# Designing a minibinder for a Rosa chinensis putative oxidoreductase

Target, a putative oxidoreductase from Rosa chinensis (possibly a single domain): MGEPGIQSKQCTEKYYRMSEYALEDLSSMMSTNVESPYHLCQLSYPLLTASGNGSIVFVASIAGIKALTRLSAYAATKSAVIQISKNLACEWAKDGIRRNTVTPWAVNTGVKVENDDHSDDFRQLIGLIPIRRIAEPNEISSLVTFLCLPAASYINGQVVSVDGGFTVSSF

Starting binder: IFIIIGVDPDNEEFDLYLYIMRDIPKQMKEGGASKENIKVIIEILEEYLKYMEKYHPDNFKEFIKKAKETIKEFKELIEEN

Predicted complex (target, then binder):
């Protein structure tokens, strides 16, 4: 069930109204977006501890910190990952492992949706971004890379939005 | 170093994760990252690929292909030194 639940079953977007979201799809999203990262953290801990100098960056989403319509299940999973990251940042600090989260908004990855009524809603949301454009992938990956470097050694447990100002805008 | 994502098979975050995974070890090496750190990243990426193939075998074929190419590039970076 990878289709949007709103009006079109052919759309590749994952936007659904709460009243229309199938329980099976919620369970699958929880498994993919929450259980998987949790399990990978468990698997990675011995390896990161053995390295003596670990840095983990979660790539979550502004949906985990700001309400966006028709995203309640997705938002819940991204909020869970943010909190998991904060908890582990405290627990693993003694092992030399830093943990930080970046929360992107819209990023230009080259994936296109079909031109339909959903395109107009997306363009309106882009217009609310103070920078007035979506991000390029390297604008996210550069921060992720920095957070992994020794220069970021005192940055731990932080949630940094890379969203062109979207989450701090009044309008 | 380890990057954990929540993936959505129909979402652009999938492609963004792939860009992040490809760039980080190269940028870390240019910024002074150790060969040991790159090895840990490779091991974690290989475990992540095993998870993706187990739970999402049909939904992430392009991601799996690109991630394997990225792992190969990481291994080549280690062997150049």
């Amino acid at each position: 069930m990878g289709e949007p639940g709103i009006q079109s079953k052919q759309c590749t977007e994952k936007y659904y109204r709460m009243s229309e979201y199938a329980l099976e799809d919620l369970s699958s999203m929880m498994s993919t977006n929450v259980e998987s990262p949790y399990h990978l953290c468990q698997l990675s801990y011995p390896l990161l501890t053995a390295s003596g100098n670990g840095s983990i960056v979660f790539v979550a989403s502004i949906a985990g910190i700001k309400a966006l319509t028709r995203l309640s299940a997705y938002a819940a999973t991204k909020s869970a990952v943010i909190q998991i990251s904060k908890n582990l940042a405290c627990e693993w600090a003694k092992d030399g492992i830093r943990r930080n989260t970046v929360t992107p908004w819209a990023v230009n990855t080259g994936v296109k949706v079909e031109n339909d009524d959903h395109s107009d809603d997306f363009r309106q949301l882009i217009g609310l971004i103070p920078i007035r454009r979506i991000a390029e992938p390297n604008e996210i990956s550069s921060l992720v890379t920095f957070l992994c470097l020794p220069a970021a050694s005192y940055i731990n447990g932080q949630v940094v939005s890379v969203d062109g100002g979207f989450t701090v805008s009044s309008f | 170093i380890f990057i954990i994502i929540g993936v959505d098979p129909d979402n652009e975050e999938f492609d963004l994760y792939l860009y992040i995974m490809r760039d980080i070890p190269k940028q870390m090496k240019e910024g002074g990252a150790s060969k040991e750190n790159i090895k840990v990243i490779i091991e974690i990426l290989e475990e992540y690929l095993k998870y993706m193939e187990k739970y999402h075998p049909d939904n992430f074929k392009e991601f799996i292909k690109k991630a394997k190419e990225t792992i190969k590039e990481f291994k080549e970076l280690i062997e150049e030194n």

All structures and binding effects described here are predicted by computer, not measured in a laboratory.

## The binder's strand and adjoining loop

What happens when binder Val7, which grazes target Thr32 and Asn33, becomes Gly, and Glu47, which grazes target Leu43, becomes Ala?

Prediction: The variant is about level with the starting design by the score. The pose shifts, Gly7 makes only faint contacts and Ala47 no lasting ones. Neither original side chain seems essential.

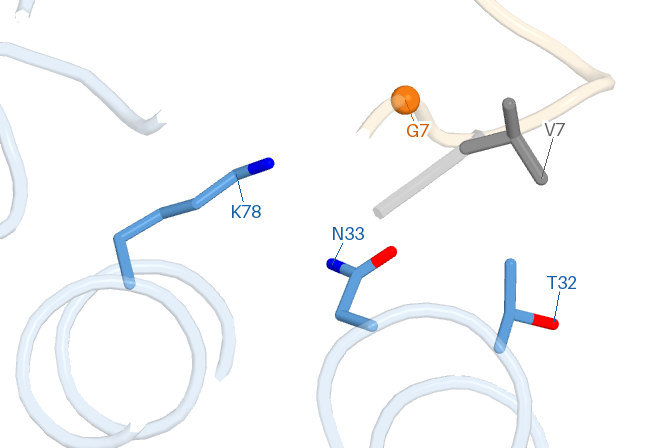
Val7 to Gly near target Thr32, Asn33 and Lys78, with the old side chain gray, the new one orange and target residues blue. These views use one predicted model apiece and draw its polar contacts as dashes; the description keeps to bonds found in a majority of the models.

Binder Phe2 lies against target Leu48, and Leu16, in the first helix, against target Pro104, Val107, Pro137 and Ile140. What follows from Phe2 to Tyr with Leu16 to Ala?

Prediction: Expected binding hardly changes. In a shifted pose, Tyr2 meets target Ser55, Cys148 and Leu149, while Ala16 keeps only Val107. Gains may offset losses.

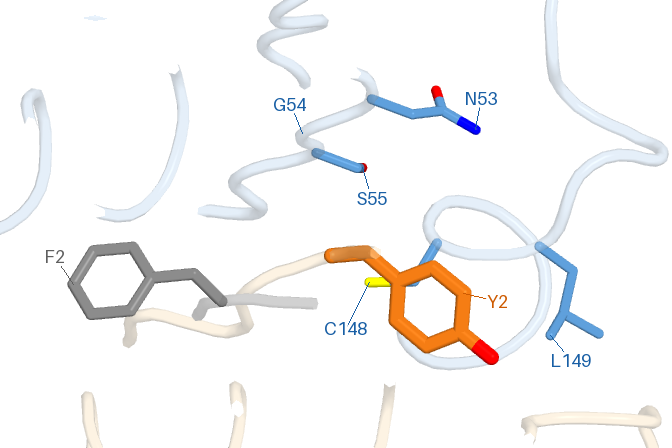
Phe2 to Tyr near target Ser55, Cys148 and Leu149, with the old binder overlaid on the new pose.

Phe2 also forms a backbone hydrogen bond with target Ser55, and binder Glu13 hydrogen-bonds to target Tyr74. How does Phe2 to Ser with Glu13 to Phe fare?

Prediction: This is a comparable predicted binder, again with a shifted pose. Ser2 makes little contact, and Phe13 rests on Tyr74, perhaps replacing the hydrogen bond with aromatic packing.

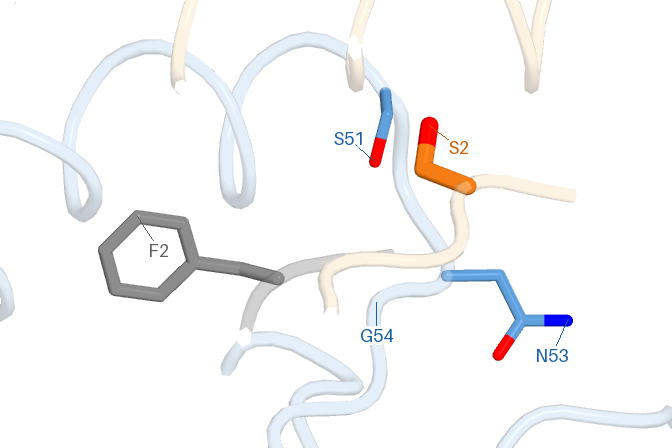
Phe2 to Ser near target Ser51, Asn53 and Gly54, with the old binder overlaid on the new pose.

What if Phe2 becomes Gly while binder Asp8, a loop residue with no lasting target contact, becomes Ser?

Prediction: The variant is a better predicted binder and becomes the working design. Gly2 keeps the backbone bond to target Ser55, Ser8 brushes the target, and binder Asp23 and Ile44 gain packing. The ring appears dispensable, but either substitution could account for the improvement.

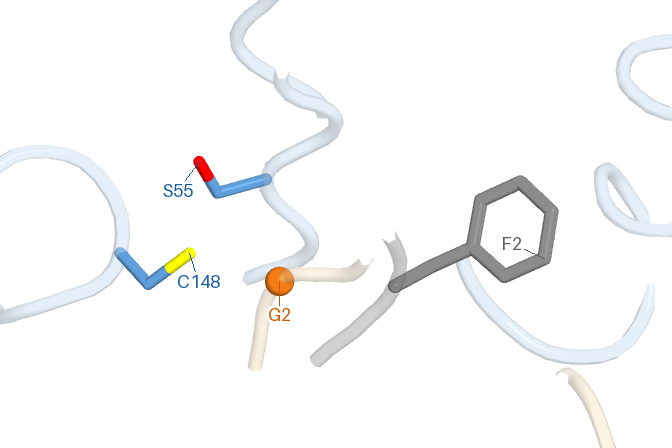
Phe2 to Gly near target Ser55 and Cys148, with the old binder overlaid on the new pose.

Binder Ile1 now pairs its backbone with target Asn53 and Ser55, Val7 rests on target Thr32, and Tyr55 grazes target His39. What do Ile1 to Lys, Val7 to Thr and Tyr55 to Asn do?

Prediction: The variant is inferior by the score. Its placement on the target is too uncertain for contacts to explain why.

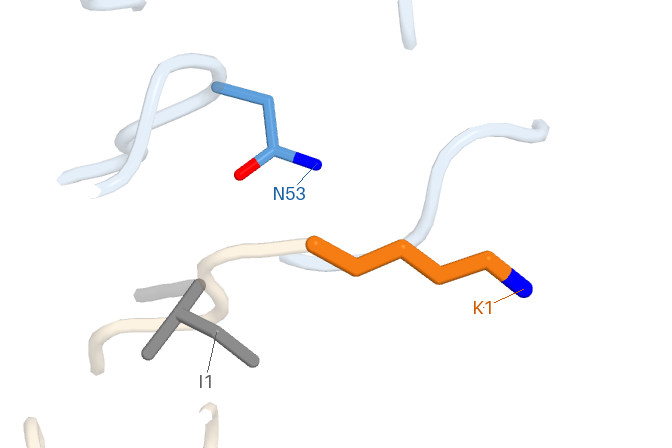
Ile1 to Lys near target Asn53, with the variant overlaid on the earlier design's pose.

Binder Ile3 pairs with target Ser55 and Val57, Pro9 lightly touches the region around target Thr32, and Glu13 engages target Tyr74 and Lys78. What about Ile3 to Leu, Pro9 to Asp and Glu13 to Leu?

Prediction: A weaker binder is expected. Leu3 preserves the pairing and Asp9 gains contacts, but Leu13 loses the Tyr74 hydrogen bond and the Lys78 salt bridge, a plausible cost.

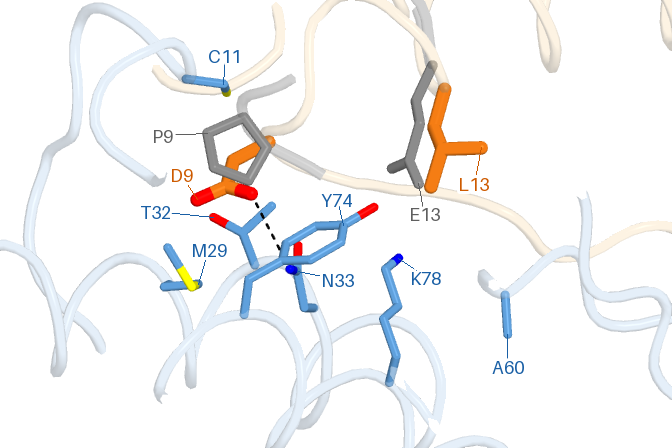
Pro9 to Asp and Glu13 to Leu near target Thr32, Asn33, Tyr74 and Lys78.

Next to Ile3 in the strand, binder Ile5 sits among target Pro37, Leu40, Cys41 and Phe58, while helix residue Tyr19 covers target Pro137, Asn138 and Ser141. How do Ile3 to Tyr, Ile5 to Gly and Tyr19 to Lys compare?

Prediction: The score is about the same. Tyr3 keeps its backbone bond to target Val57, Gly5 nearly loses contact, and Lys19 bonds to the backbone of target Thr109. The contacts do not explain why vacating the hydrophobic patch is tolerated.

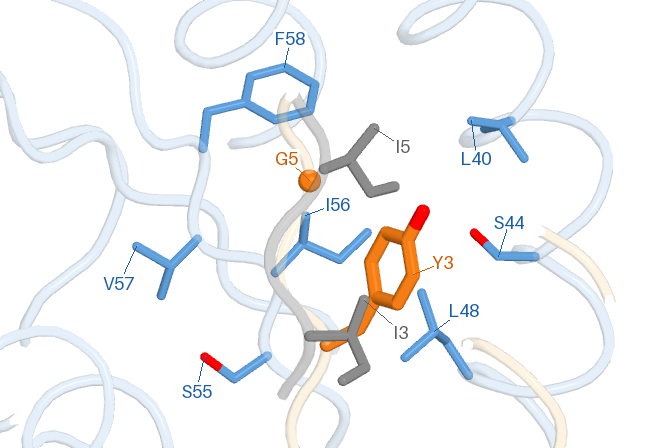
Ile3 to Tyr and Ile5 to Gly near target Leu40, Ile56, Val57 and Phe58.

Binder Val7 and Pro9 lie by target Thr32, and Ile24 against target Val144. What comes of Val7 to Ile, Pro9 to Ala and Ile24 to Tyr?

Prediction: This is a far better predicted binder, and the new working design. Ile7 reaches target Leu40, Ala9 makes backbone hydrogen bonds to target Thr12 and Asn33, and Tyr24 has no lasting contact. The strand also gains contacts with target Ile56 and Cys148. Replacing proline frees a backbone NH, which may help, though no substitution is isolated.

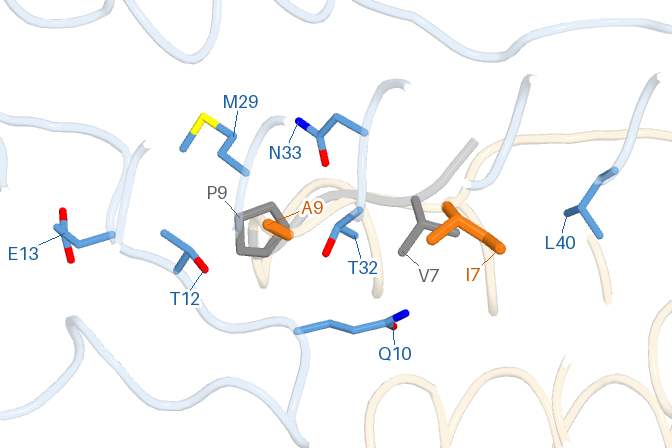
Pro9 to Ala and Val7 to Ile near target Thr12, Thr32, Asn33 and Leu40.

Binder Asp10 forms a salt bridge with target Lys14, which binder Glu12 also brushes. What is the effect of Asp10 to Phe with Glu12 to Ser?

Prediction: The variant is expected to be a much weaker binder. Phe10 lies against target Tyr15, Leu71 and Tyr74, and Ser12 bonds to the target's own Glu13, but the salt bridge and strand contacts with target Cys148 disappear. Removing the negative charges near Lys14 probably contributes.

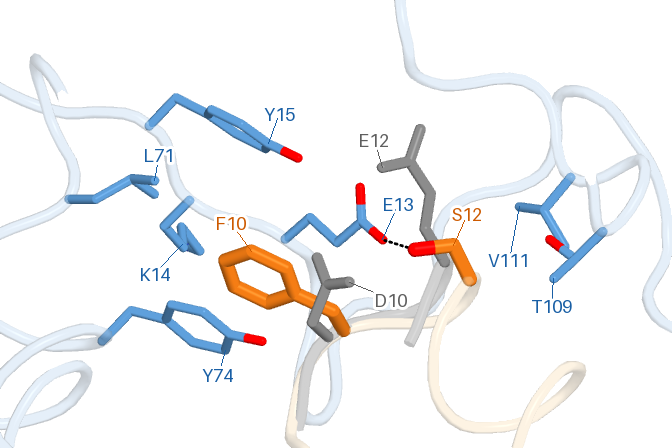
Asp10 to Phe and Glu12 to Ser near target Glu13, Lys14, Tyr15 and Tyr74.

## The binder's helices and their neighbors

Binder Phe60, in a loop beyond the second helix, rests on target Thr32. What does Phe60 to Trp do alone?

Prediction: The variant is superior by the score and becomes the working design. Trp60 keeps Thr32 and adds target Ser36, so the larger ring likely covers more of this helix. Binder Asp23 also regains packing on target Ser141.

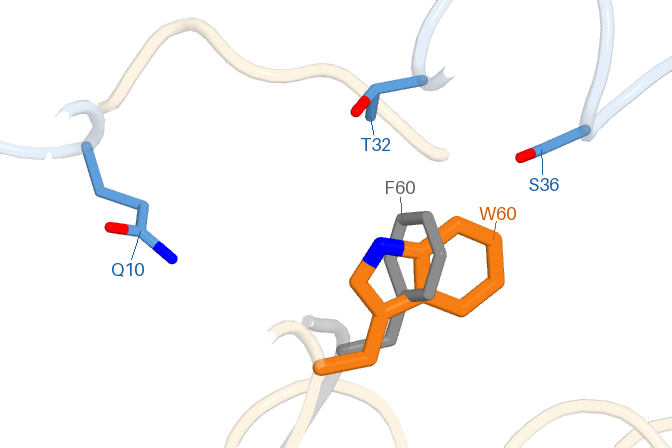
Phe60 to Trp near target Gln10, Thr32 and Ser36.

Binder Ile1 pairs with target Asn53 and Ser55, Glu13 bonds to target Tyr74 and Lys78, and Ile20 contacts target Val59 and Ser141. How do Ile1 to Val, Glu13 to Gly and Ile20 to Phe fare?

Prediction: The result is a far poorer predicted binder. Val1 loses the pairing, Gly13 lets go of the target, and Phe20 trades Val59 for target Val144. Binder Asp23 also leaves Ser141. Any of these losses could matter.

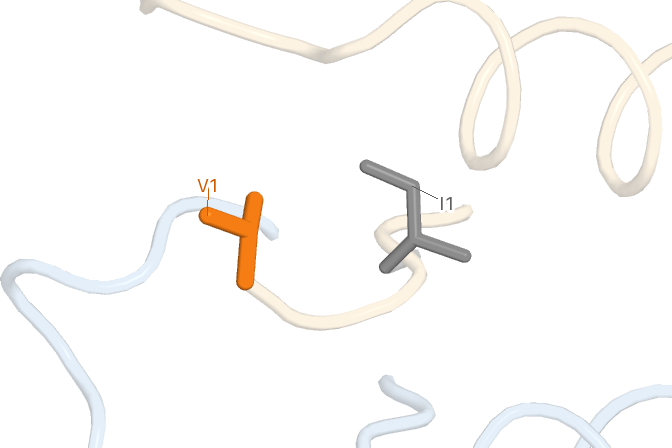
Ile1 to Val, with the old binder overlaid on the new pose and no target residue near enough to draw.

Binder Tyr19 now bonds to the backbone of target Thr109 and leans on Thr109 and Pro137. What about Tyr19 to Lys alone?

Prediction: An equally strong binder is expected, roughly, and Tyr19 stays. Lysine keeps the hydrogen bond and the Pro137 contact, suggesting that a long side chain with a donor tip suffices.

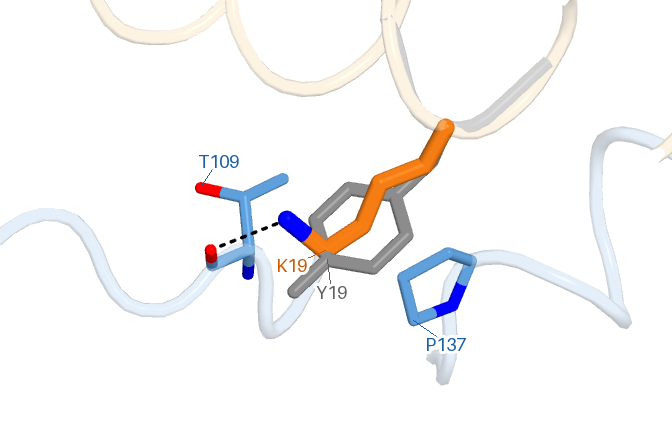
Tyr19 to Lys near target Thr109 and Pro137.

Binder Ile3 touches target Ile56, Asp15 touches target Thr109 and Val111, and Leu16 nestles among target Pro104, Val107 and Ile140. What follows from Ile3 to Leu, Asp15 to Gly and Leu16 to Phe?

Prediction: The variant is greatly inferior by the score. Leu3 exchanges Ile56 for target Leu48, Gly15 loses contact, and Phe16 exchanges Ile140 for Thr109. Glycine may loosen the helix, and the ring may fit poorly.

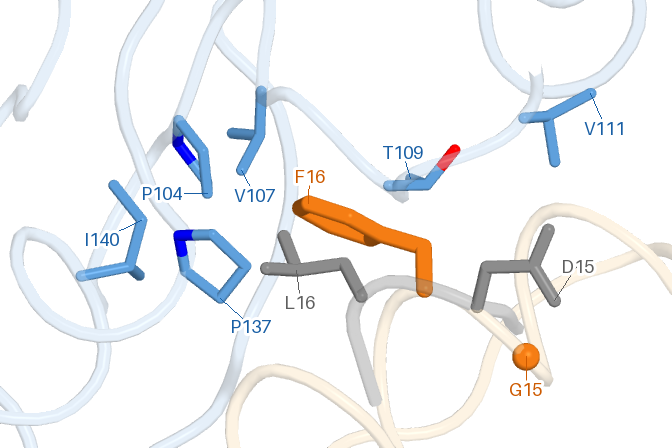
Leu16 to Phe and Asp15 to Gly near target Pro104, Val107, Thr109, Val111 and Ile140.

Along the helix from Leu16 and its hydrophobic site, binder Asp23 hydrogen-bonds to target Ser141. What if Leu16 becomes Gln and Asp23 becomes Thr?

Prediction: A much weaker binder is expected. Gln16 bonds to the backbone of target Pro137 but leaves Pro104 and Val107, while Thr23 only skims Ser141. The new bond apparently cannot make up for these losses.

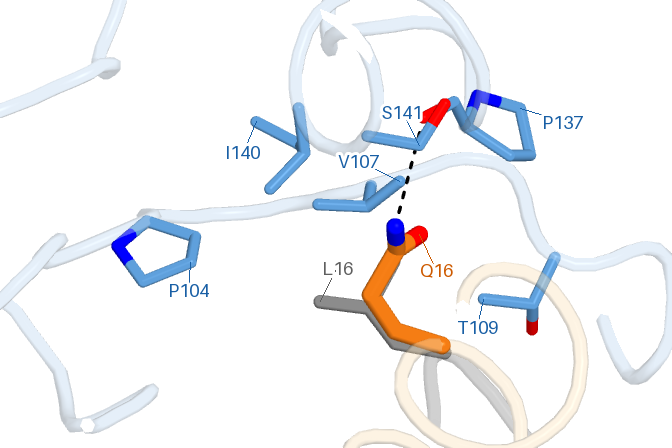
Leu16 to Gln near target Pro104, Val107, Pro137 and Ile140.

In the binder's second helix, Tyr51 hydrogen-bonds to target His39 and lies across His39, Leu40 and Leu43. What does Tyr51 to Gln do?

Prediction: This single substitution gives a far poorer predicted binder. Gln51 retains only Leu43, and some packing elsewhere is lost. The site seems to need tyrosine's broad ring, its hydroxyl, or both.

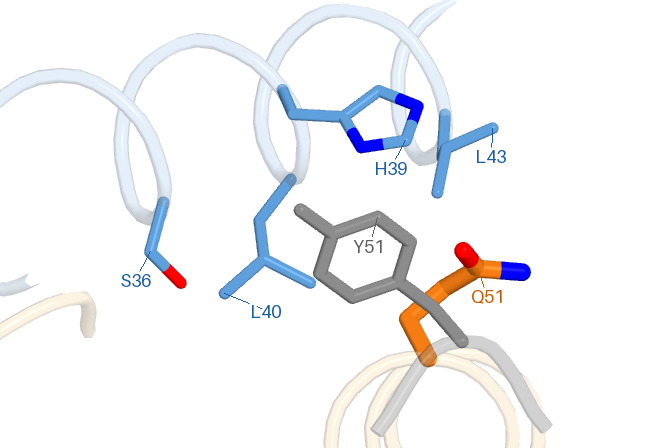
Tyr51 to Gln near target Ser36, His39, Leu40 and Leu43.

Binder Ile3 pairs with target Ser55 and Val57, Glu13 bridges to target Lys78, and Leu16 contacts target Pro104, Val107 and Ile140. How do Ile3 to Leu, Glu13 to Gln and Leu16 to Ile compare?

Prediction: The variant is far inferior by the score. Leu3 loses the pairing and meets target Cys148, Gln13 keeps only a hydrogen bond in place of the salt bridge, and Ile16 loses Pro104. Small changes of shape and charge may add up.

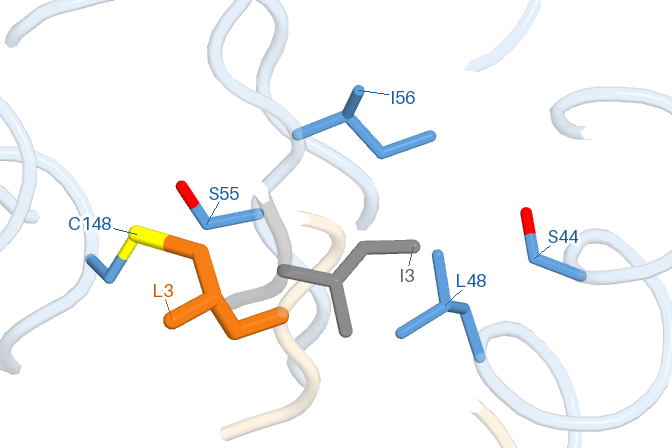
Ile3 to Leu near target Leu48, Ser55, Ile56 and Cys148.

## What the target wants from a binder

The best design carries Phe2 to Gly, Val7 to Ile, Asp8 to Ser, Pro9 to Ala, Ile24 to Tyr and Phe60 to Trp, and is a far better predicted binder than the start: IGIIIGISADNEEFDLYLYIMRDYPKQMKEGGASKENIKVIIEILEEYLKYMEKYHPDNWKEFIKKAKETIKEFKELIEEN

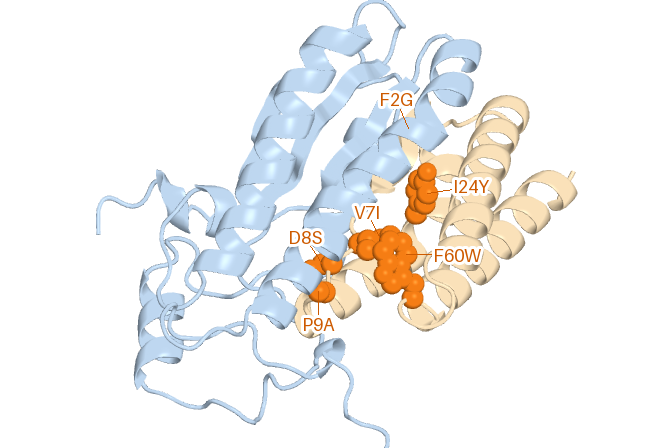
The whole final complex, with the target pale blue, the binder pale orange and side chains changed from the start as orange spheres.

The predictions favor a binder strand whose Ile1, Ile3 and Ile5 pair with the target backbone from Asn53 to Val59, followed by a loop with hydrophobic Ile7 and small Ala9. Single substitutions give the clearest evidence: Tyr51 against target His39, Leu40 and Leu43 beats glutamine, Trp60 against target Thr32 and Ser36 beats phenylalanine, and position 19 accepts tyrosine or lysine.

Grouped substitutions suggest keeping acidic Asp10 and Glu13 opposite target Lys14 and Lys78, Leu16 in the target's hydrophobic site by Pro104, and Asp23 beside target Ser141. Phe13 and Ala16 are tolerated only in early, shifted poses. With less certainty about individual causes, the predictions disfavor leucine at position 3, glycine at 13 or 15, and changes that disrupt the strand pairing or salt bridges.